The target was a DUF4325 domain-containing protein from Bacteroidota, possibly a single domain of it.

Target sequence: METKNELIFKIMSYSQSPGPRYCDQGDDSGEDFYHSILNYKFYQAYNEKKTLIIDLDGPDGYASSFLDEAFGNLVYDFGKELVENILKVKSEEEPEWIEMLNDTYEEWEKRRKGGKAPKITIEHPEWYRFMNNKLTQKQWIHLSSGK

Starting minibinder sequence: MSIRMQSLINRFLYLLWKAGVENGIDVRLMKANTESYAREGKFKEVIESTIKMLKELGPQNEDYVKRLEKIAKKV

Modelled complex:
């Protein structure tokens, strides 16, 4: 079956200089990357029964908070087991990111099991979450309007 | 601080933590001081001091030393 079983996304095509953790801190944030690209690419890989390869090589570098937010949200919405079964991260220039992300997966799985929802700082289009053996697209988190 | 320098600092800090665990060393103070020294333009000196320490601890740290030398060249 395996004529082409990989879906590849290069972060260089998203940004040469990936930004901070949250959208309200600057452009090309981990929050933005997750909600605009990574969530939907992972959903696509799940549906097509493919490996999702996220290639980190090319950009000038990363804030650890960018990577933590993007991939942490992925674990929160899909669970560590499913993420580890589908996702591969390529980082040949900076191999430490692959190792660090394993810690992110562990930490965010604990957060997921504890029900400690991630923060959003702007409204996003509806995104996918895996719950009760089912993928659902909806507004899982609403931006607080304050009073 | 540039994203390039921030990336190098975070990669260094990760390796420092891993090497600390494997050598039985508490590196919390060294990690706390790294950001301060980096703001003073002394990040390369911190890396080289860490390399010296790991070499003195033994040859089991050869991989860490090589990876830290790679980071130091980019600073």

All structures and outcomes here were computed predictions, and none was confirmed by experiment.

## Step 1: Q6L and Y14K

Under the Q6L and Y14K swaps, interaction with the target was predicted to be strongly disfavoured. In the binder's first helix, Q6 had rested against target A63, and Y14 against target E96, E99 and M100. The variant could not be placed reliably. Lysine's charge might have suited the glutamates, but its narrow chain may have been a poor substitute for a broad ring. The two swaps' effects could not be separated, and neither was kept.

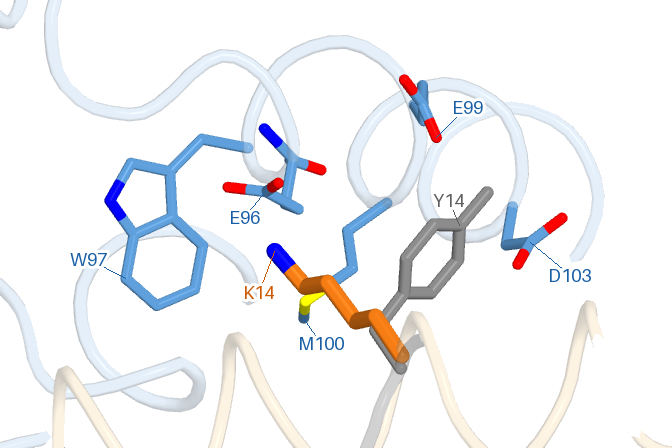
Y14K overlaid on the earlier pose near target E96, E99 and M100, with the old side chain gray, the new one orange and target residues blue. Only one of the repeated predictions is pictured each time, with dashes for its possible hydrogen bonds; a bond that most other predictions lack is treated as absent in the text.

## Step 2: K70N

The predicted consequence of K70N was weakened binding. K70, in the binder's fourth helix, had only grazed target E93, and asparagine made no lasting contact. A long, positive side chain may have helped by attracting this acidic region even without close packing. Lysine stayed.

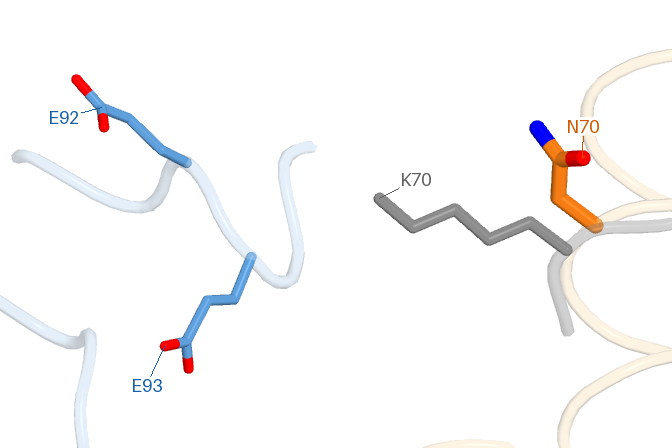
K70N beside target E92 and E93.

## Step 3: I3L and Y14R

Together, I3L and Y14R sharply lowered the binder's predicted affinity. I3, in the first helix, had nestled against target loop residues S17, Y62 and A63, while binder Y14 had lain along a target helix. No dependable binding arrangement remained, and both swaps were dropped. A second positive replacement for Y14 suggested that charge could not stand in for the ring, although leucine's different branching may also have mattered.

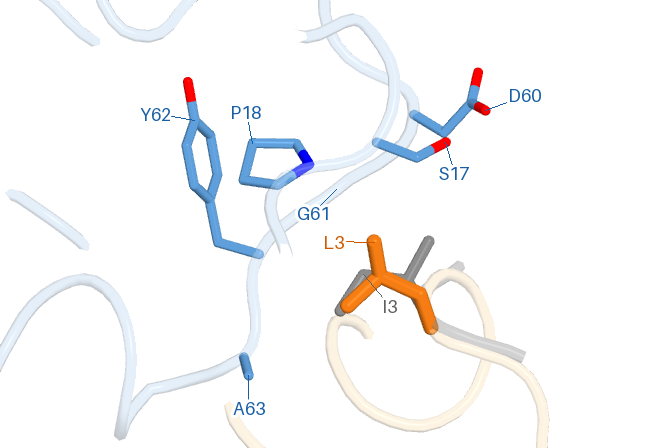
I3L overlaid on the earlier pose near target S17, Y62 and A63.

## Step 4: S7K

Applied to this binder, S7K was predicted to be highly detrimental to binding. S7, in the first helix, had sat against target G61 and formed hydrogen bonds to target E94 and the backbone of Y62. With lysine, the binder's position became uncertain. Serine can bond at very close quarters, where lysine probably lacked room despite the nearby negative charge. Serine was retained.

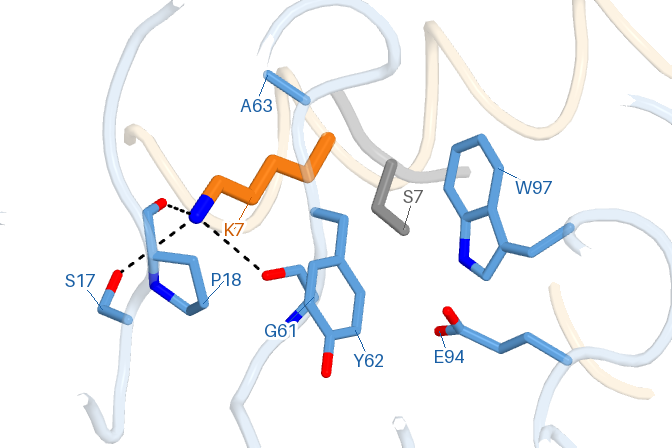
S7K among target G61, Y62, E94 and W97.

## Step 5: R67W

For the R67W variant, binding was expected to be far weaker than the running best's. From the binder's fourth helix, R67 had leaned on target E96 and formed salt bridges with both E96 and E99. Tryptophan offered bulk without charge, and the variant found no convincing fit. Loss of the salt bridges was the likely cause, and the swap was discarded.

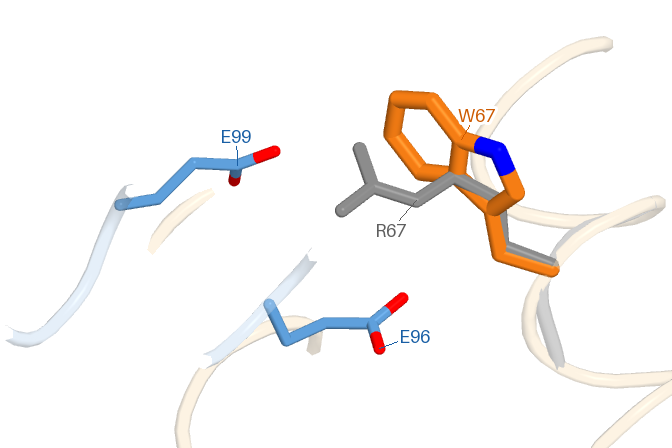
R67W overlaid on the earlier pose beside target E96 and E99.

## Step 6: R67Q

The computed verdict on R67Q was greatly worsened binding. Glutamine is flexible and can donate hydrogen bonds, but it cannot form the salt bridges that arginine had made with target E96 and E99. The complex was again poorly defined, which pointed to lost charge or reach more than to tryptophan's bulk. Arginine stayed.

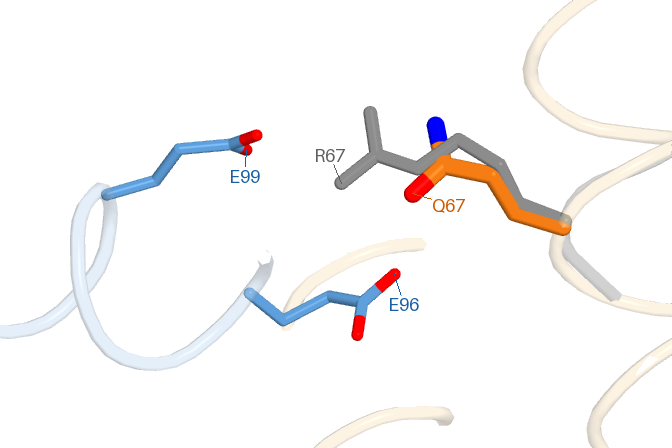
R67Q overlaid on the earlier pose beside target E96 and E99.

## Step 7: L15T

With L15T, interaction with the target was predicted to be disfavoured. L15, in the binder's first helix, had pressed against target E96, which the shorter threonine scarcely reached. Binder Y14 also lost contact with that glutamate, and binder R67 lost its salt bridge to it. Y14 instead met target D103 and formed hydrogen bonds to it and to the backbone of target E99. These gains apparently did not repay the loosening around E96, and the starting design remained the running best.

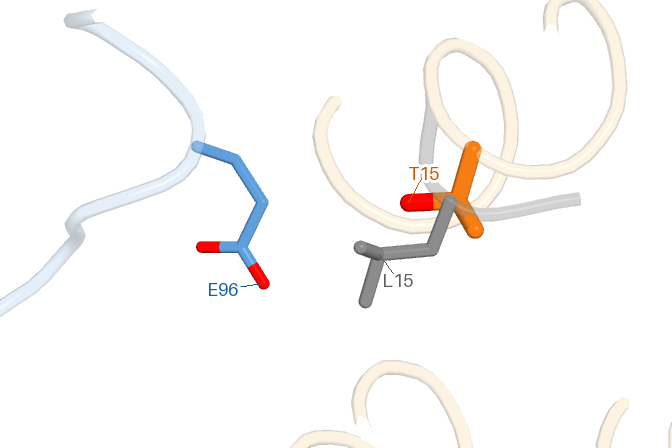
L15T beside target E96.

## Step 8: M1F

The modelled consequence of M1F was strengthened binding. In the loop at the binder's N-terminus, neither methionine nor phenylalanine held a consistent contact with the target, so this residue's contacts did not explain the gain. The M1F variant became the running best.

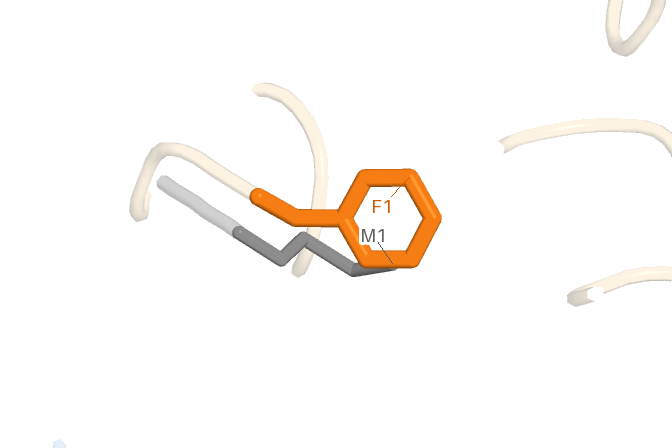
M1F, with no target residue near enough to be drawn.

## Step 9: Y14H

Y14H lowered the binder's predicted affinity by a wide margin. Tyrosine had spanned target E96, E99 and M100, whereas the histidine variant had no trustworthy placement. Unlike the earlier paired swaps, this one isolated position 14. A smaller, more polar ring seemed insufficient, perhaps because it covered less of the methionine and of the glutamates' carbon chains. Tyrosine was kept.

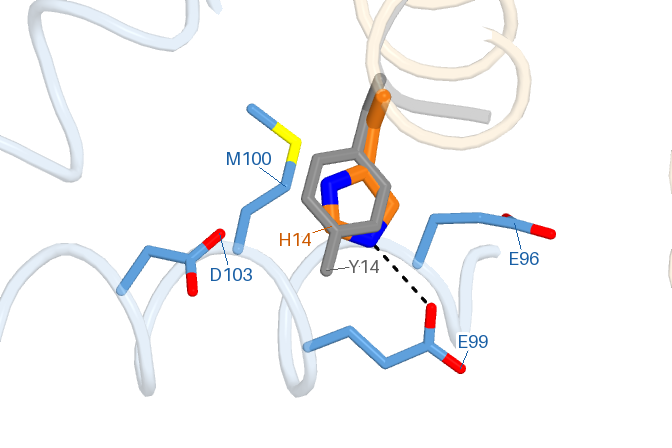
Y14H near target E96, E99, M100 and D103.

## Step 10: I3R and Q6F

Applied together, I3R and Q6F were predicted to be very harmful to binding. In the running best, I3 had fitted against target S17, D60, G61, Y62 and A63, while binder Q6 had brushed Y62 and A63. The variant settled into no clear orientation. A long, charged arginine may have suited these loops less than compact isoleucine, or phenylalanine may have crowded their edge. Neither swap went forward.

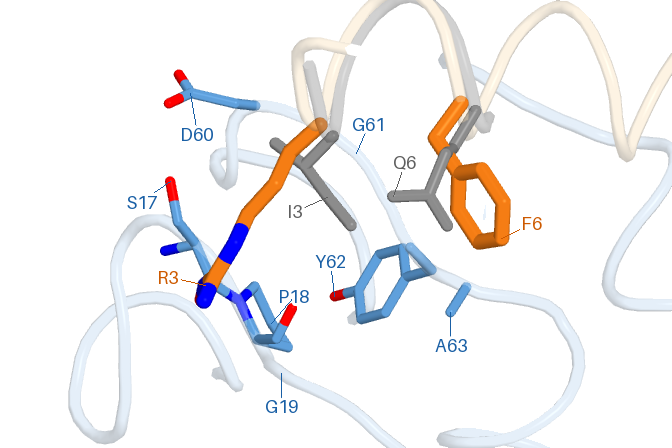
I3R and Q6F near target S17, D60, G61, Y62 and A63.

## Step 11: R67I

For R67I, expected binding fell far below the running best's. Arginine's salt bridges to target E96 and E99 gave way to a complex too uncertain to interpret, and the swap was dropped. Aromatic, polar and aliphatic replacements had now fared alike, and their shared lack of positive charge was the simplest explanation.

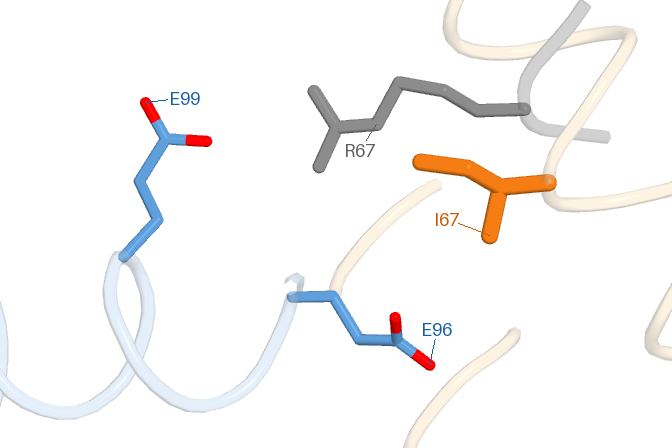
R67I beside target E96 and E99.

## Step 12: S7N

The verdict on S7N was much worse predicted binding. Serine had lain against target G61 and formed a hydrogen bond to target E94, but with asparagine no reliable interface emerged. Since asparagine can also form hydrogen bonds, this result and that of S7K suggested a tight limit on size. Serine again stayed.

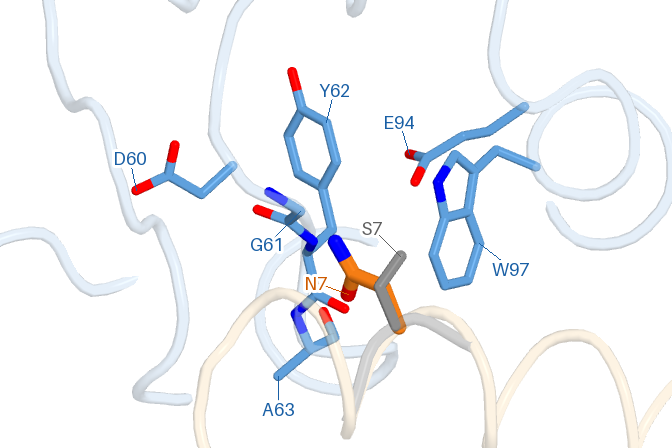
S7N overlaid on the earlier pose near target G61, Y62 and E94.

## Step 13: R11K

Under the R11K swap, the modelled interaction was heavily disfavoured. R11, in the binder's first helix, had lain against target E94, E96 and W97 and formed salt bridges with both glutamates. Lysine still touched E96 and W97 but bridged only to E94, and a new hydrogen bond from binder N10 to target S64 did not make up the difference. Charge alone thus seemed insufficient: arginine's broad, flat guanidinium group was probably better shaped to engage two carboxylates beside a tryptophan. The swap was not kept.

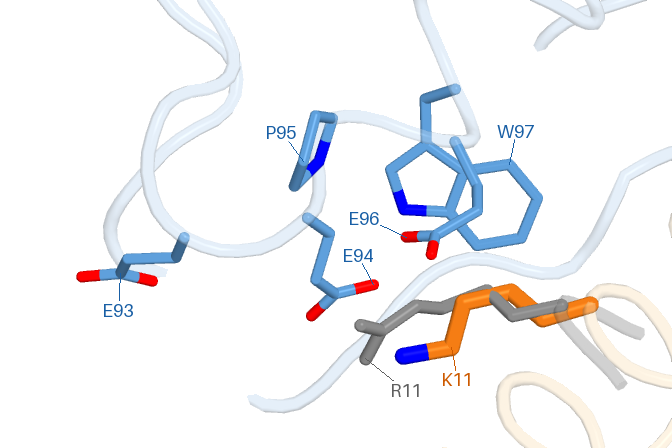
R11K among target E94, E96 and W97.

## Step 14: I3Y and K70M

The predicted consequence of I3Y with K70M was severely weakened binding. Binder I3 had been seated against target S17 and the loop from D60 to A63, while binder K70 had lightly touched target E93 and P95. The variant could not be positioned with confidence and was set aside. Tyrosine may have been too large, and methionine removed a charge, as K70N had, but the share of each swap was unknown.

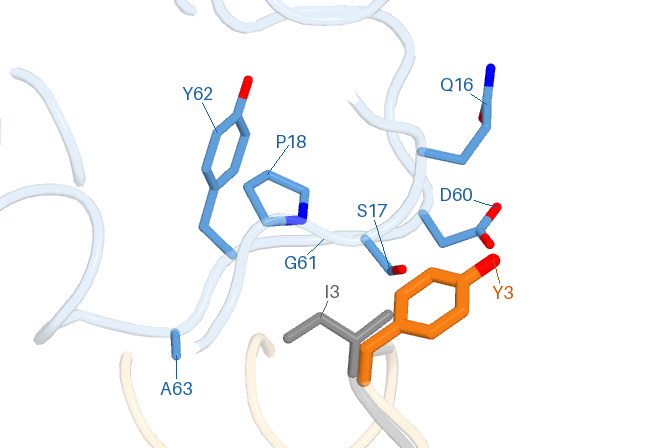
I3Y overlaid on the earlier pose near target S17, D60, Y62 and A63.

## Step 15: L15A

L15A brought a steep drop in computed affinity. Leucine had rested on target E96, and with alanine the binding geometry was unresolved. Together with the milder loss from threonine, this suggested that position 15 needed enough nonpolar bulk to reach E96 and support the contacts around it. Leucine remained.

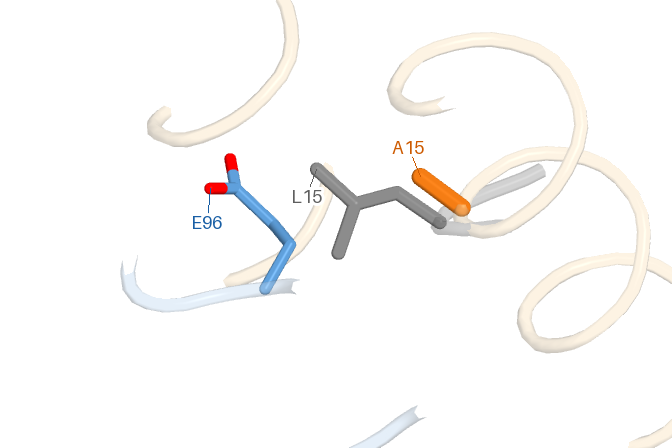
L15A beside target E96.

## Step 16: N10S and L29G

Applied to this binder, N10S and L29G were predicted to be beneficial for binding. In the first helix, N10 had touched target S64 and W97, and the smaller serine kept only the W97 contact. Position 29, in the binder's second helix, had no persistent target contact before or after. The contacts offered no clear reason for the gain, and neither swap could be credited alone. Both joined M1F in the running best.

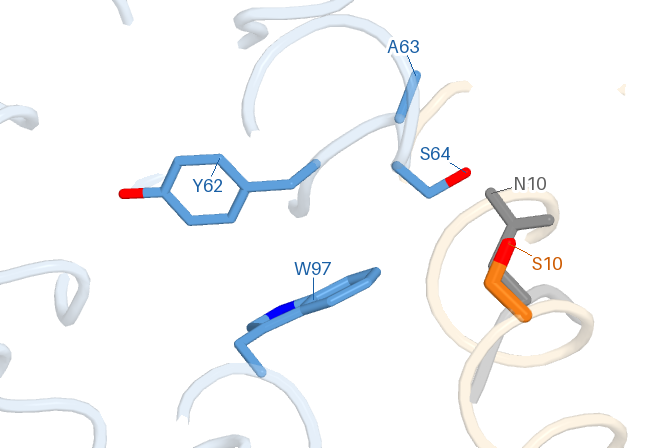
N10S near target Y62, A63, S64 and W97.

## Step 17: R4T and R67Q

For the variant with R4T and R67Q, binding was expected to be much weaker than the running best's. R4, in the binder's first helix, had only skimmed target D60, whereas binder R67 had still bridged target E96 and E99. No credible bound arrangement followed. R67Q alone had been very costly in step 6 and was probably sufficient here, leaving the effect of R4T unknown. Both were discarded.

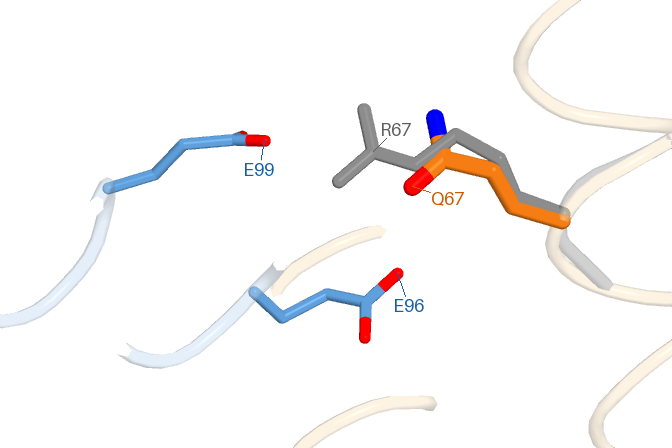
R67Q overlaid on the earlier pose near target E96 and E99.

## Step 18: L8A

The computed verdict on L8A was improved binding. Neither leucine nor alanine at this first-helix position engaged the target steadily. Elsewhere, however, binder Y14 gained a hydrogen bond to target E99, and binder K70 gained one to the backbone of target E93. The smaller side chain may have let the binder's helices settle differently, helping indirectly. The swap was carried forward.

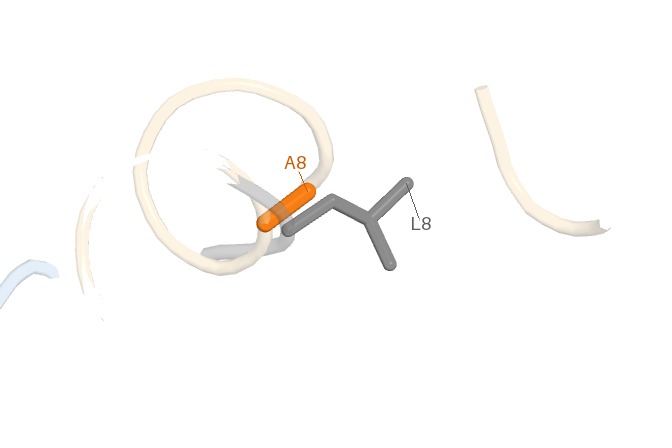
L8A, with no target residue near enough to be drawn.

## What the predictions favoured

The best design overall carried M1F, L8A, N10S and L29G. It was predicted to bind far better than the starting design, with a confidently modelled interface.

Final sequence: FSIRMQSAISRFLYLLWKAGVENGIDVRGMKANTESYAREGKFKEVIESTIKMLKELGPQNEDYVKRLEKIAKKV

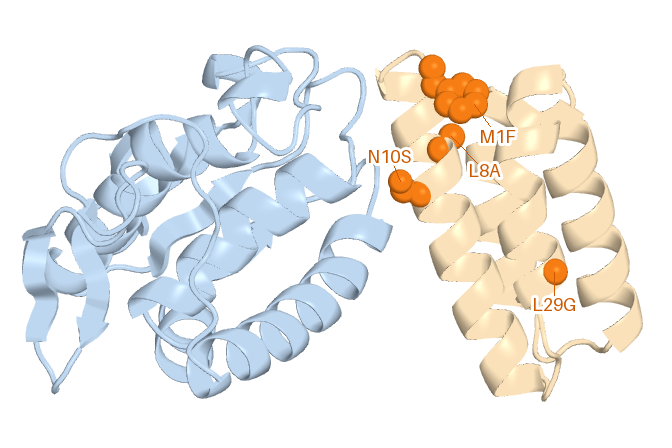
The whole final complex, with the target pale blue, the binder pale orange and the side chains that differ from the start as orange spheres.

The predictions favoured a binder that met the target's acidic patch with two arginines: R11 bridging target E94 and E96, and R67 bridging target E96 and E99. Around them, they favoured tyrosine at binder position 14 to cover target E96, E99 and M100, leucine at 15 to rest on E96, and lysine at 70 near target E93. Against the target's loops, they preferred a small hydrogen-bonding serine at binder position 7. Isoleucine at 3 and serine at 10 completed the interface, although these positions were changed only in paired swaps.

The changes to avoid, by these predictions, were removing the charge at 67 or 70, substituting lysine at 11, enlarging 7, shortening 15 and replacing the tyrosine at 14. Every predicted gain left those residues intact and came from swaps without steady target contact, in one case accompanied by a smaller side chain against target W97.